The target was a PepSY domain-containing protein from Lacticaseibacillus, and the sequence used may represent just one of its domains.

Target sequence: MSSESSEVTQIEMIRIIKQFRQQGFQGKYGAMQRVAGSDHEYFVALTDAQTAMTGLFRIDLTSNQIEFQYMLDEDHVFAAD

The binding site spanned a helix, an adjoining strand and loops near both ends of the chain. The binder was a helical miniprotein of 74 residues.

Starting binder: SITLRDVVDVVQAFMAQLKVMIRRGVDSARIRRKIIRMIRFLRNFAKGASEDERRVIRSYIKILRRLLRILRRQ

Here is the predicted structure of the unmutated complex.
């Protein structure tokens, strides 16, 4: 239970992807991770198809707000160092 | 409603997540359970899909089943 609580489900992935698409984001989706301590906020890696650059975004599924956080530089993974 | 395009994007995101889990050394039984859930999701979507869409979905399921086989050897 606790070790799987941070993993994003298929239903959550669909909701996230549809919301990004509805707001005009286009690209290849990377890993998604639930924000620690939240049941409605997620980090999402999205790679722009034209530039091949990957940005980290935060989405709140209750408000449908999507915020750019920063660019991911090397391997597009949510990893500690 | 869920489209095939949505499903393709979900599978891509899912494969990226699997790469992260494997790299971090997540227990293979936990990874296998996630793959089984994805296969069930794909089969569920396929019930209402066109024949062309079903072919795409079956190709994804085939890839996922191969990955399950690899992970069970560990």
């Amino acid at each position: 239970m606790s070790s799987e609580s941070s993993e994003v489900t298929q239903i959550e992935m669909i909701r996230i992807i549809k919301q990004f698409r509805q707001q005009g984001f286009q690209g290849k989706y990377g890993a998604m991770q639930r924000v620690a301590g939240s049941d409605h906020e997620y980090f999402v890696a999205l790679t722009d198809a034209q530039t091949a650059m990957t940005g980290l975004f935060r989405i709140d599924l209750t408000s449908n707000q999507i915020e750019f956080q920063y660019m991911l530089d090397e391997d597009h993974v949510f990893a500690a160092d | 409603s869920i489209t095939l395009r949505d499903v393709v994007d979900v599978v891509q995101a899912f494969m990226a997540q699997l790469k992260v889990m494997i790299r971090r050394g997540v227990d293979s039984a936990r990874i296998r359970r996630k793959i089984i859930r994805m296969i069930r999701f794909l089969r569920n979507f396929a019930k209402g899909a066109s024949e062309d869409e079903r072919r795409v979905i079956r190709s994804y399921i085939k890839i996922l089943r191969r990955l399950l086989r690899i992970l069970r050897r560990q």

All structures and effects on binding were computed, so they are plausible estimates rather than measurements. Each mutant carried replacements in the binder and was compared with the parent, the best design up to that point.

## Mutant 1

Three replacements were made: Ile2 to Tyr, Gln12 to His and Arg33 to Lys. The predicted outcome was a decline in binding. Tyr2 lay against target Ile14 as Ile2 had, and His12, like Gln12, only grazed the target strand. Lys33 kept the positive charge but lost the salt bridge to target Glu4. No single replacement could be blamed, and the parent was retained.

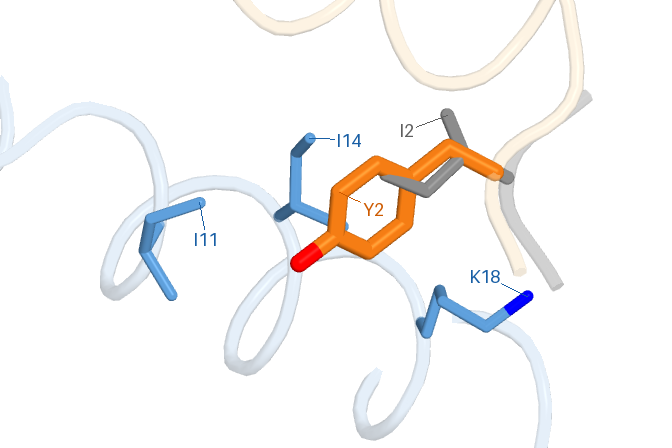
Ile2 to Tyr near target Ile11, Ile14 and Lys18, with the old side chain gray, the new one orange and target residues blue. Dashes in these pictures mark polar contacts in a single prediction; a bond that most other predictions lack is treated as absent in the text.

## Mutant 2

When Ala13 to Gly, Arg23 to Asn and Arg30 to Phe were modeled, the complex was greatly destabilized. No reliable binding arrangement emerged. In the parent, Ala13 rested on target Tyr29, while Arg23 and Arg30 paired with target Asp75 and Glu7, respectively. Removing these charges while introducing helix-weakening glycine may have cost too much. The mutant was discarded.

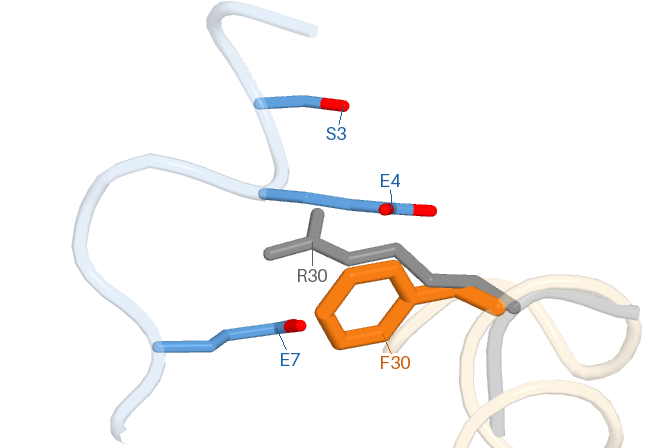
Arg30 to Phe, overlaid on the parent's pose, near target Ser3, Glu4 and Glu7.

## Mutant 3

Arg37 to Asp probably brought a gain in affinity, according to the model. The second helix gave up a salt bridge to target Glu4, and Asp37 merely brushed target Gln10. Elsewhere, binder Met21 came to rest on target Glu7. A small adjustment in fit may have helped, but the local contacts did not explain the gain. This mutant became the parent.

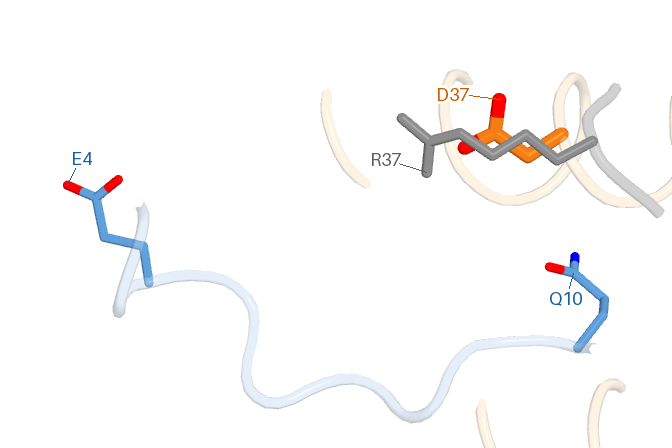
Arg37 to Asp near target Glu4 and Gln10.

## Mutant 4

The next replacements were Val10 to Leu, Gln17 to Ser and Met38 to Gln. Predicted binding improved. Leu10 kept valine's contacts with target Met13 and Ile14 and also reached Gln10. Where Gln17 had made only glancing contacts, the compact Ser17 hydrogen-bonded to the backbone of target Met32, and binder Ala13 settled against that same residue. Gln38 hydrogen-bonded to target Gln10, which methionine had simply leaned on. Any of these could have contributed, and all three replacements were carried forward.

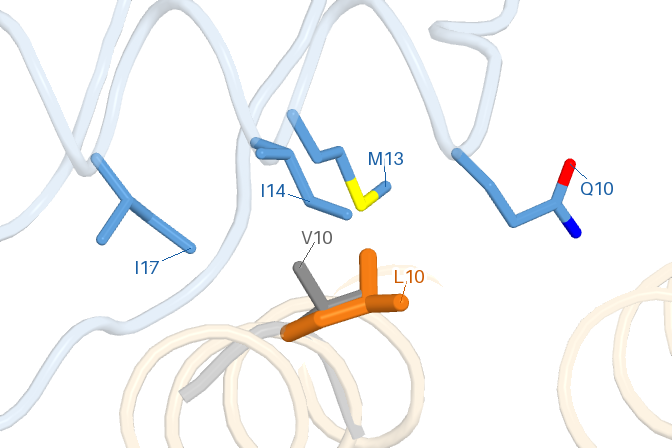
Val10 to Leu near target Gln10, Met13, Ile14 and Ile17.

## Mutant 5

Modeling Arg5 to Gln, Ala13 to Gly and Arg24 to Phe gave a much less stable complex. The binder could not be placed with confidence. Arg5 had lain against target Arg21 despite their like charges, and Ala13 against target Met32. Arg24 had hydrogen-bonded to target Gln33 and the Phe78 backbone, which a phenyl ring cannot do. Glycine at position 13 was again a suspect, though again accompanied by other changes. The parent stood.

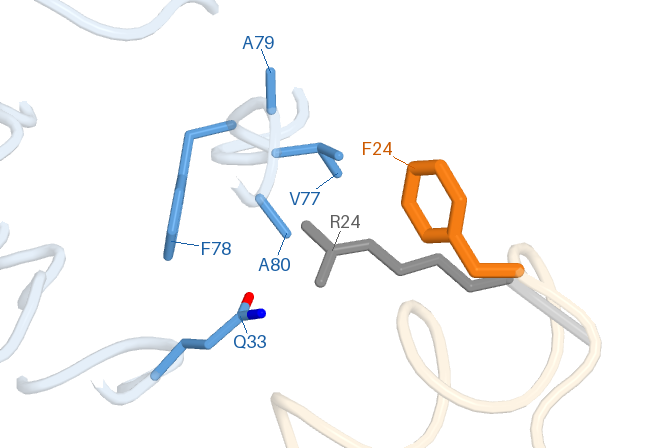
Arg24 to Phe, overlaid on the parent's pose, near target Gln33, Val77, Phe78, Ala79 and Ala80.

## Mutant 6

For Ala16 to Trp, the prediction was a likely loss of affinity. Tryptophan kept alanine's contacts with target Gly30 and Ala31 and extended to His76. The added contact evidently did not pay, perhaps because a bulky ring was awkward where the first helix ran close to the target strand. Ala16 was kept.

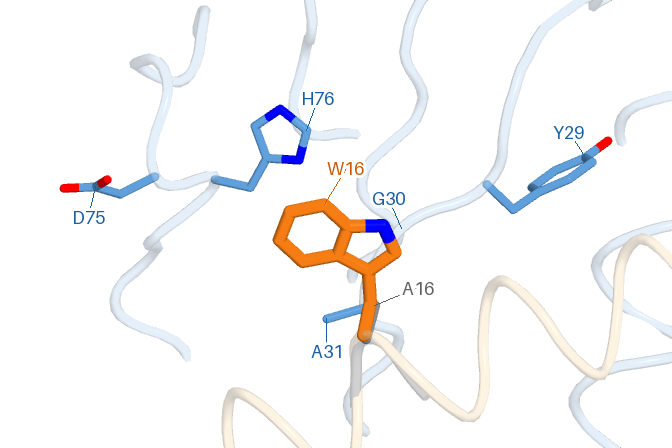
Ala16 to Trp near target Tyr29, Gly30, Ala31, Asp75 and His76.

## Mutant 7

A single replacement was made, Phe41 to Val, and computed binding declined. The ring had covered target Gln10, Ile11 and Ile14, whereas valine reached only Gln10. Binder Ile2, Gln12 and Lys34 also lost their packing against the target. A large hydrophobic side chain seemed necessary to reach the isoleucines and steady the binder, so Phe41 stayed.

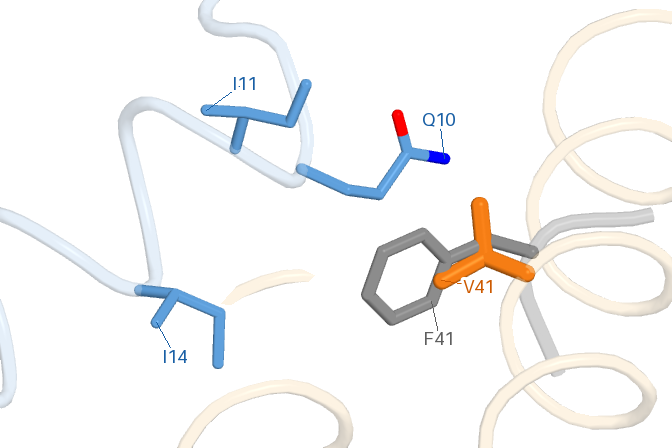
Phe41 to Val near target Gln10, Ile11 and Ile14.

## Mutant 8

With Ala13 to Ser, Met21 to Trp and Arg33 to Tyr, the modeled complex was destabilized. Ser13 traded alanine's contact with target Met32 for packing on Tyr29 and a hydrogen bond to the Gly30 backbone. Trp21 lost methionine's hold on target Glu7, and position 33 made no lasting contact before or after. Binder Asp6 and Asp37 gained contacts with target Ile14 and Gln10, respectively, but Arg30 no longer packed against target Glu7. The losses apparently outweighed the gains, and the parent was retained.

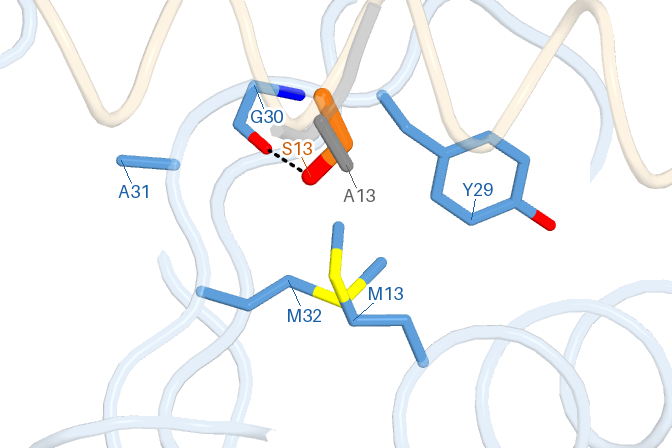
Ala13 to Ser near target Met13, Tyr29, Gly30, Ala31 and Met32.

## Mutant 9

Asp9 to Tyr, Ser17 to Leu and Arg30 to Leu were together expected to lower affinity sharply. The model found no convincing placement. The mutant removed the salt bridge from Asp9 to target Arg21, the hydroxyl with which Ser17 could bond to the target's Met32 backbone, and the charge of Arg30 beside target Glu7. Hydrophobic groups were presumably poor partners for these polar sites. None was adopted.

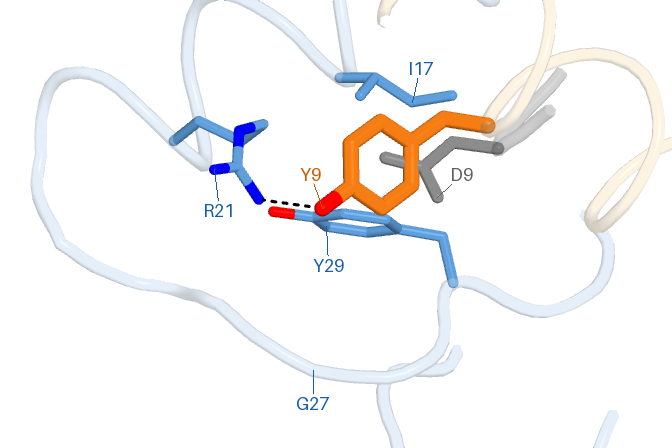
Asp9 to Tyr near target Ile17, Arg21, Gly27 and Tyr29.

## Mutant 10

The binder received Gln12 to Ser, Met21 to Tyr and Arg40 to Ala. The computed result was an improvement in binding. Tyr21 still lay on target Glu7 but added hydrogen bonds to the backbone of Val8 and Met32, tying a target loop and strand to one side chain. Around it, binder Val20 met target Ala31 and Gln33, and Val26 took over from Arg30 in packing on target Glu7. Ser12 exchanged contact with target Lys28 for a hydrogen bond to the Tyr29 backbone, while position 40 remained without a steady partner. This mutant became the parent.

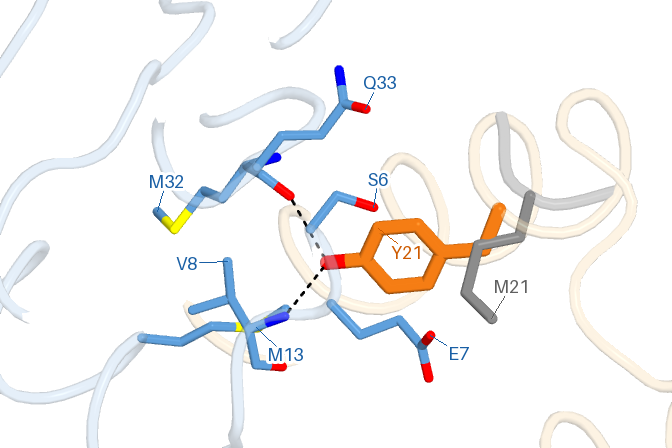
Met21 to Tyr near target Ser6, Glu7, Val8, Met13, Met32 and Gln33.

## Mutant 11

When Asp6 to Tyr, Arg23 to Gly and Asp37 to Glu were modeled, the complex was strongly destabilized. The binder shifted, and none of the new residues held a stable contact. Gone were the salt bridges from Asp6 to target Lys18 and Arg21, the packing of Arg23 on target Val77, and the backbone hydrogen bonds that linked binder Asp37 with target Gln10 and binder Ser1 with target Lys18. Losing an acid opposite basic residues was one plausible cause. The parent stood.

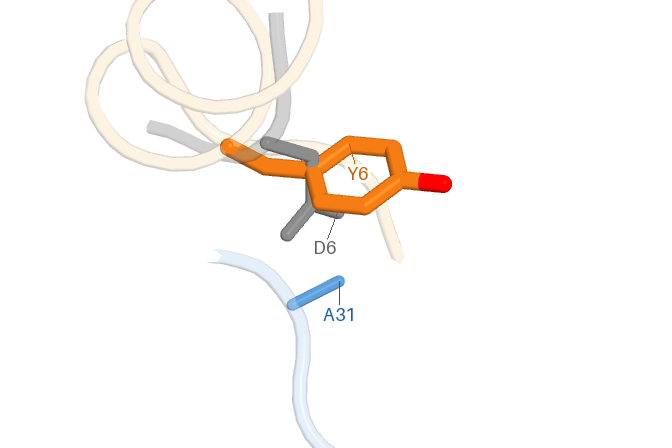
Asp6 to Tyr, with the old binder overlaid on the new pose, and target Ala31.

## Mutant 12

The prediction for Leu10 to Ile, Ala16 to Gly and Tyr21 to Leu was a large loss of affinity. Ile10 kept target Ile14 but exchanged Met13 for Ile17, and Gly16 scarcely reached target Gly30 and Ala31. Leu21 still touched target Glu7 but lacked the hydroxyl for tyrosine's hydrogen bonds, and binder Val20 and Val26 lost their contacts. The fit loosened in several places at once, and the mutant was set aside.

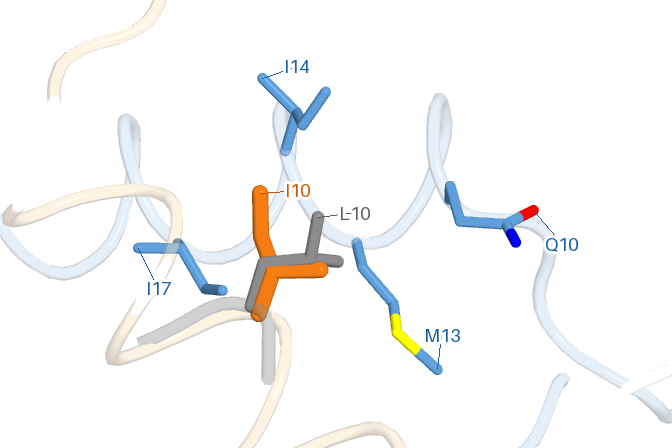
Leu10 to Ile near target Gln10, Met13, Ile14 and Ile17.

## Mutant 13

Three charged residues were replaced: Arg5 to Lys, Asp6 to His and Lys34 to His. Predicted binding declined steeply. No dependable arrangement was found. Lys5 preserved the positive charge beside target Arg21, but histidine, mostly uncharged at neutral pH, was unlikely to reproduce the salt bridges from Asp6 to target Lys18 and Arg21 or from Lys34 to target Glu7. Complementary charge probably mattered at one or both sites. The parent was kept.

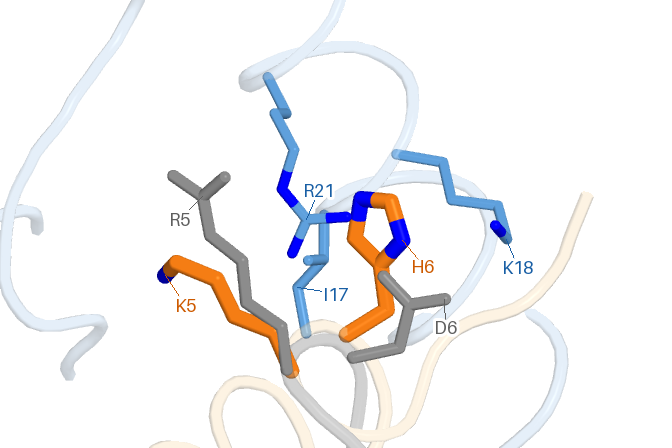
Asp6 to His and Arg5 to Lys, overlaid on the parent's pose, near target Ile17, Lys18 and Arg21.

## Mutant 14

Ser12 to His left the modeled complex essentially unaffected. The hydrogen bond to the target's Tyr29 backbone disappeared, and histidine only skimmed target Lys28 and Tyr29. That bond therefore seemed dispensable, and an unlikely source of the gain in mutant 10. With nothing gained, Ser12 remained.

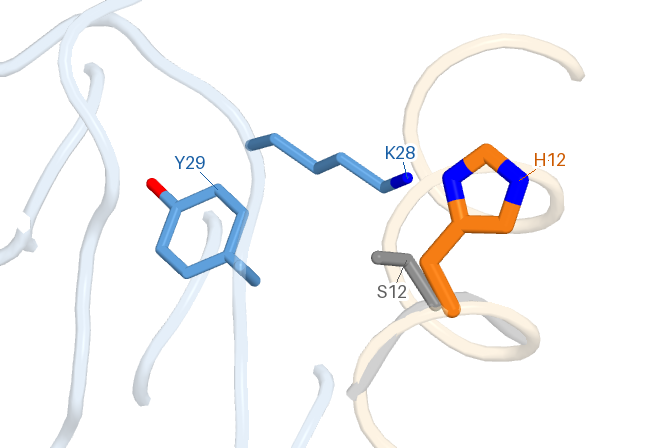
Ser12 to His near target Lys28 and Tyr29.

## Mutant 15

Tyr21 to Val probably cost affinity, by the model's estimate. Valine lost the packing on target Glu7 and the hydrogen bonds to the target's Val8 and Met32 backbone. As with leucine here, binder Val20 and Val26 also came away. This single replacement supported a real role for Tyr21, which was retained. Tryptophan had found no steady contact earlier, so a well-placed hydroxyl probably counted for more than bulk alone.

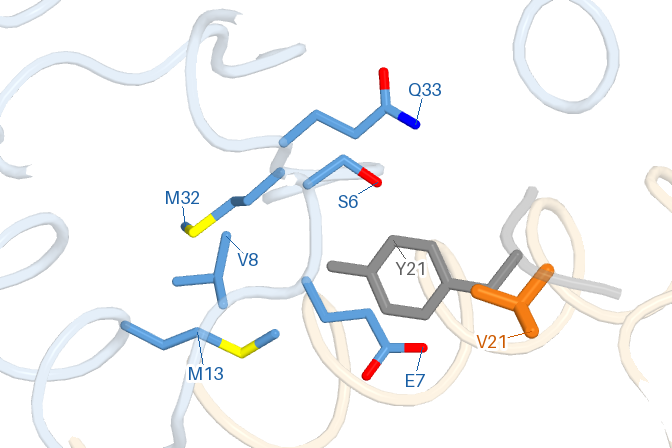
Tyr21 to Val near target Ser6, Glu7, Val8, Met13, Met32 and Gln33.

## Mutant 16

The first helix received Ala13 to Val, Phe14 to Lys and Ala16 to Leu. The predicted outcome was a severe decline in binding. The binder had no credible position on the target. The alanines had fitted against target Gly30, Ala31 and Met32, where larger side chains may have lacked room. Phe14 had only grazed target Met13, but a charge in its place could have disturbed the binder's own packing. The mutant was discarded.

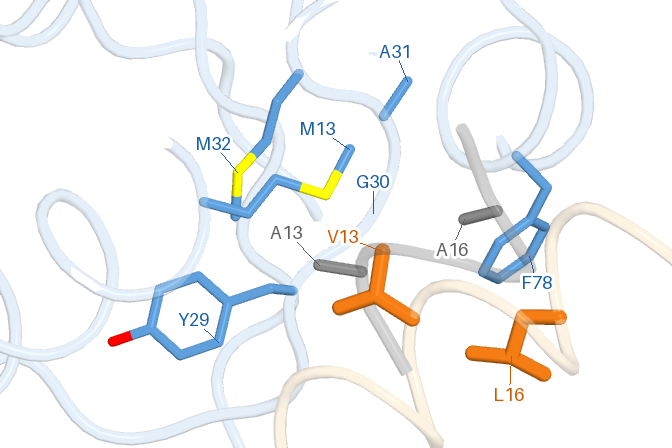
Ala13 to Val and Ala16 to Leu near target Met13, Tyr29, Gly30, Ala31, Met32 and Phe78.

## Mutant 17

When Asp9 to Pro was modeled, the complex was destabilized. Proline still packed against target Ile17 and Tyr29 but lost the salt bridge to Arg21. A new backbone hydrogen bond between binder Arg5 and target Arg21 did not compensate. Proline also strains helices, so either the missing charge or the altered backbone could have been responsible. Asp9 was kept.

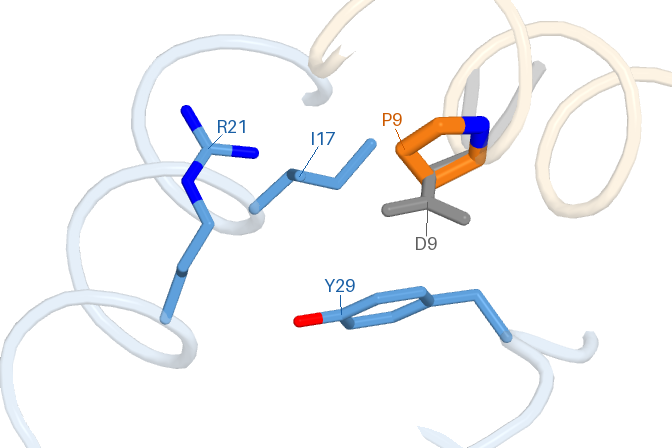
Asp9 to Pro near target Ile17, Arg21 and Tyr29.

## What the target favored

The best design was mutant 10, which combined Val10 to Leu, Gln12 to Ser, Gln17 to Ser, Met21 to Tyr, Arg37 to Asp, Met38 to Gln and Arg40 to Ala. Its interface was modeled with confidence, and it was predicted to bind far better than the starting design.

Final binder: SITLRDVVDLVSAFMASLKVYIRRGVDSARIRRKIIDQIAFLRNFAKGASEDERRVIRSYIKILRRLLRILRRQ

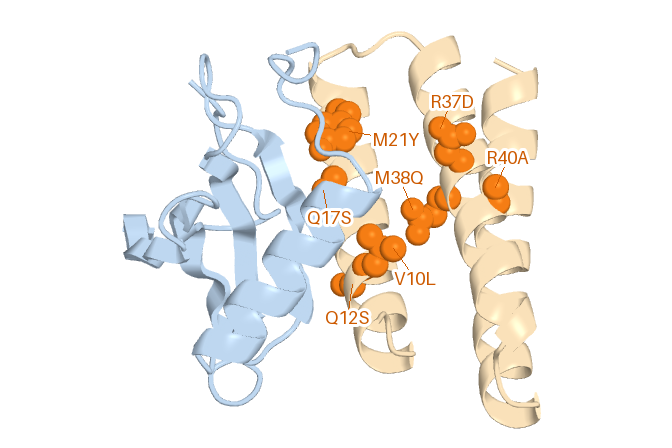
The final complex, with the target pale blue, the binder pale orange and side chains that differ from the start as orange spheres.

The predictions favored hydrophobic cover for the target helix, with a large ring at binder position 41 and leucine at 10 over target Ile14 and its neighbors. Along the target strand they favored small residues, namely Ala13, Ala16 and Ser17, together with Tyr21 to hydrogen-bond to the target backbone at Val8 and Met32. Position 12 tolerated either serine or histidine.

Around these contacts, the favored design set Asp6 and Asp9 against the target's basic Lys18 and Arg21, Arg30 and Lys34 against its Glu7, and Arg24 against its Gln33 and Asp81. Binder Asp37 and Gln38 met target Gln10, with aspartate preferred to arginine at 37.

Single replacements argued most directly against tryptophan at 16, valine at 21 or 41, and proline at 9. Combined replacements suggested, less certainly, avoiding glycine in the first helix, larger residues at 13 and 17, and loss of charge at 6 and 34.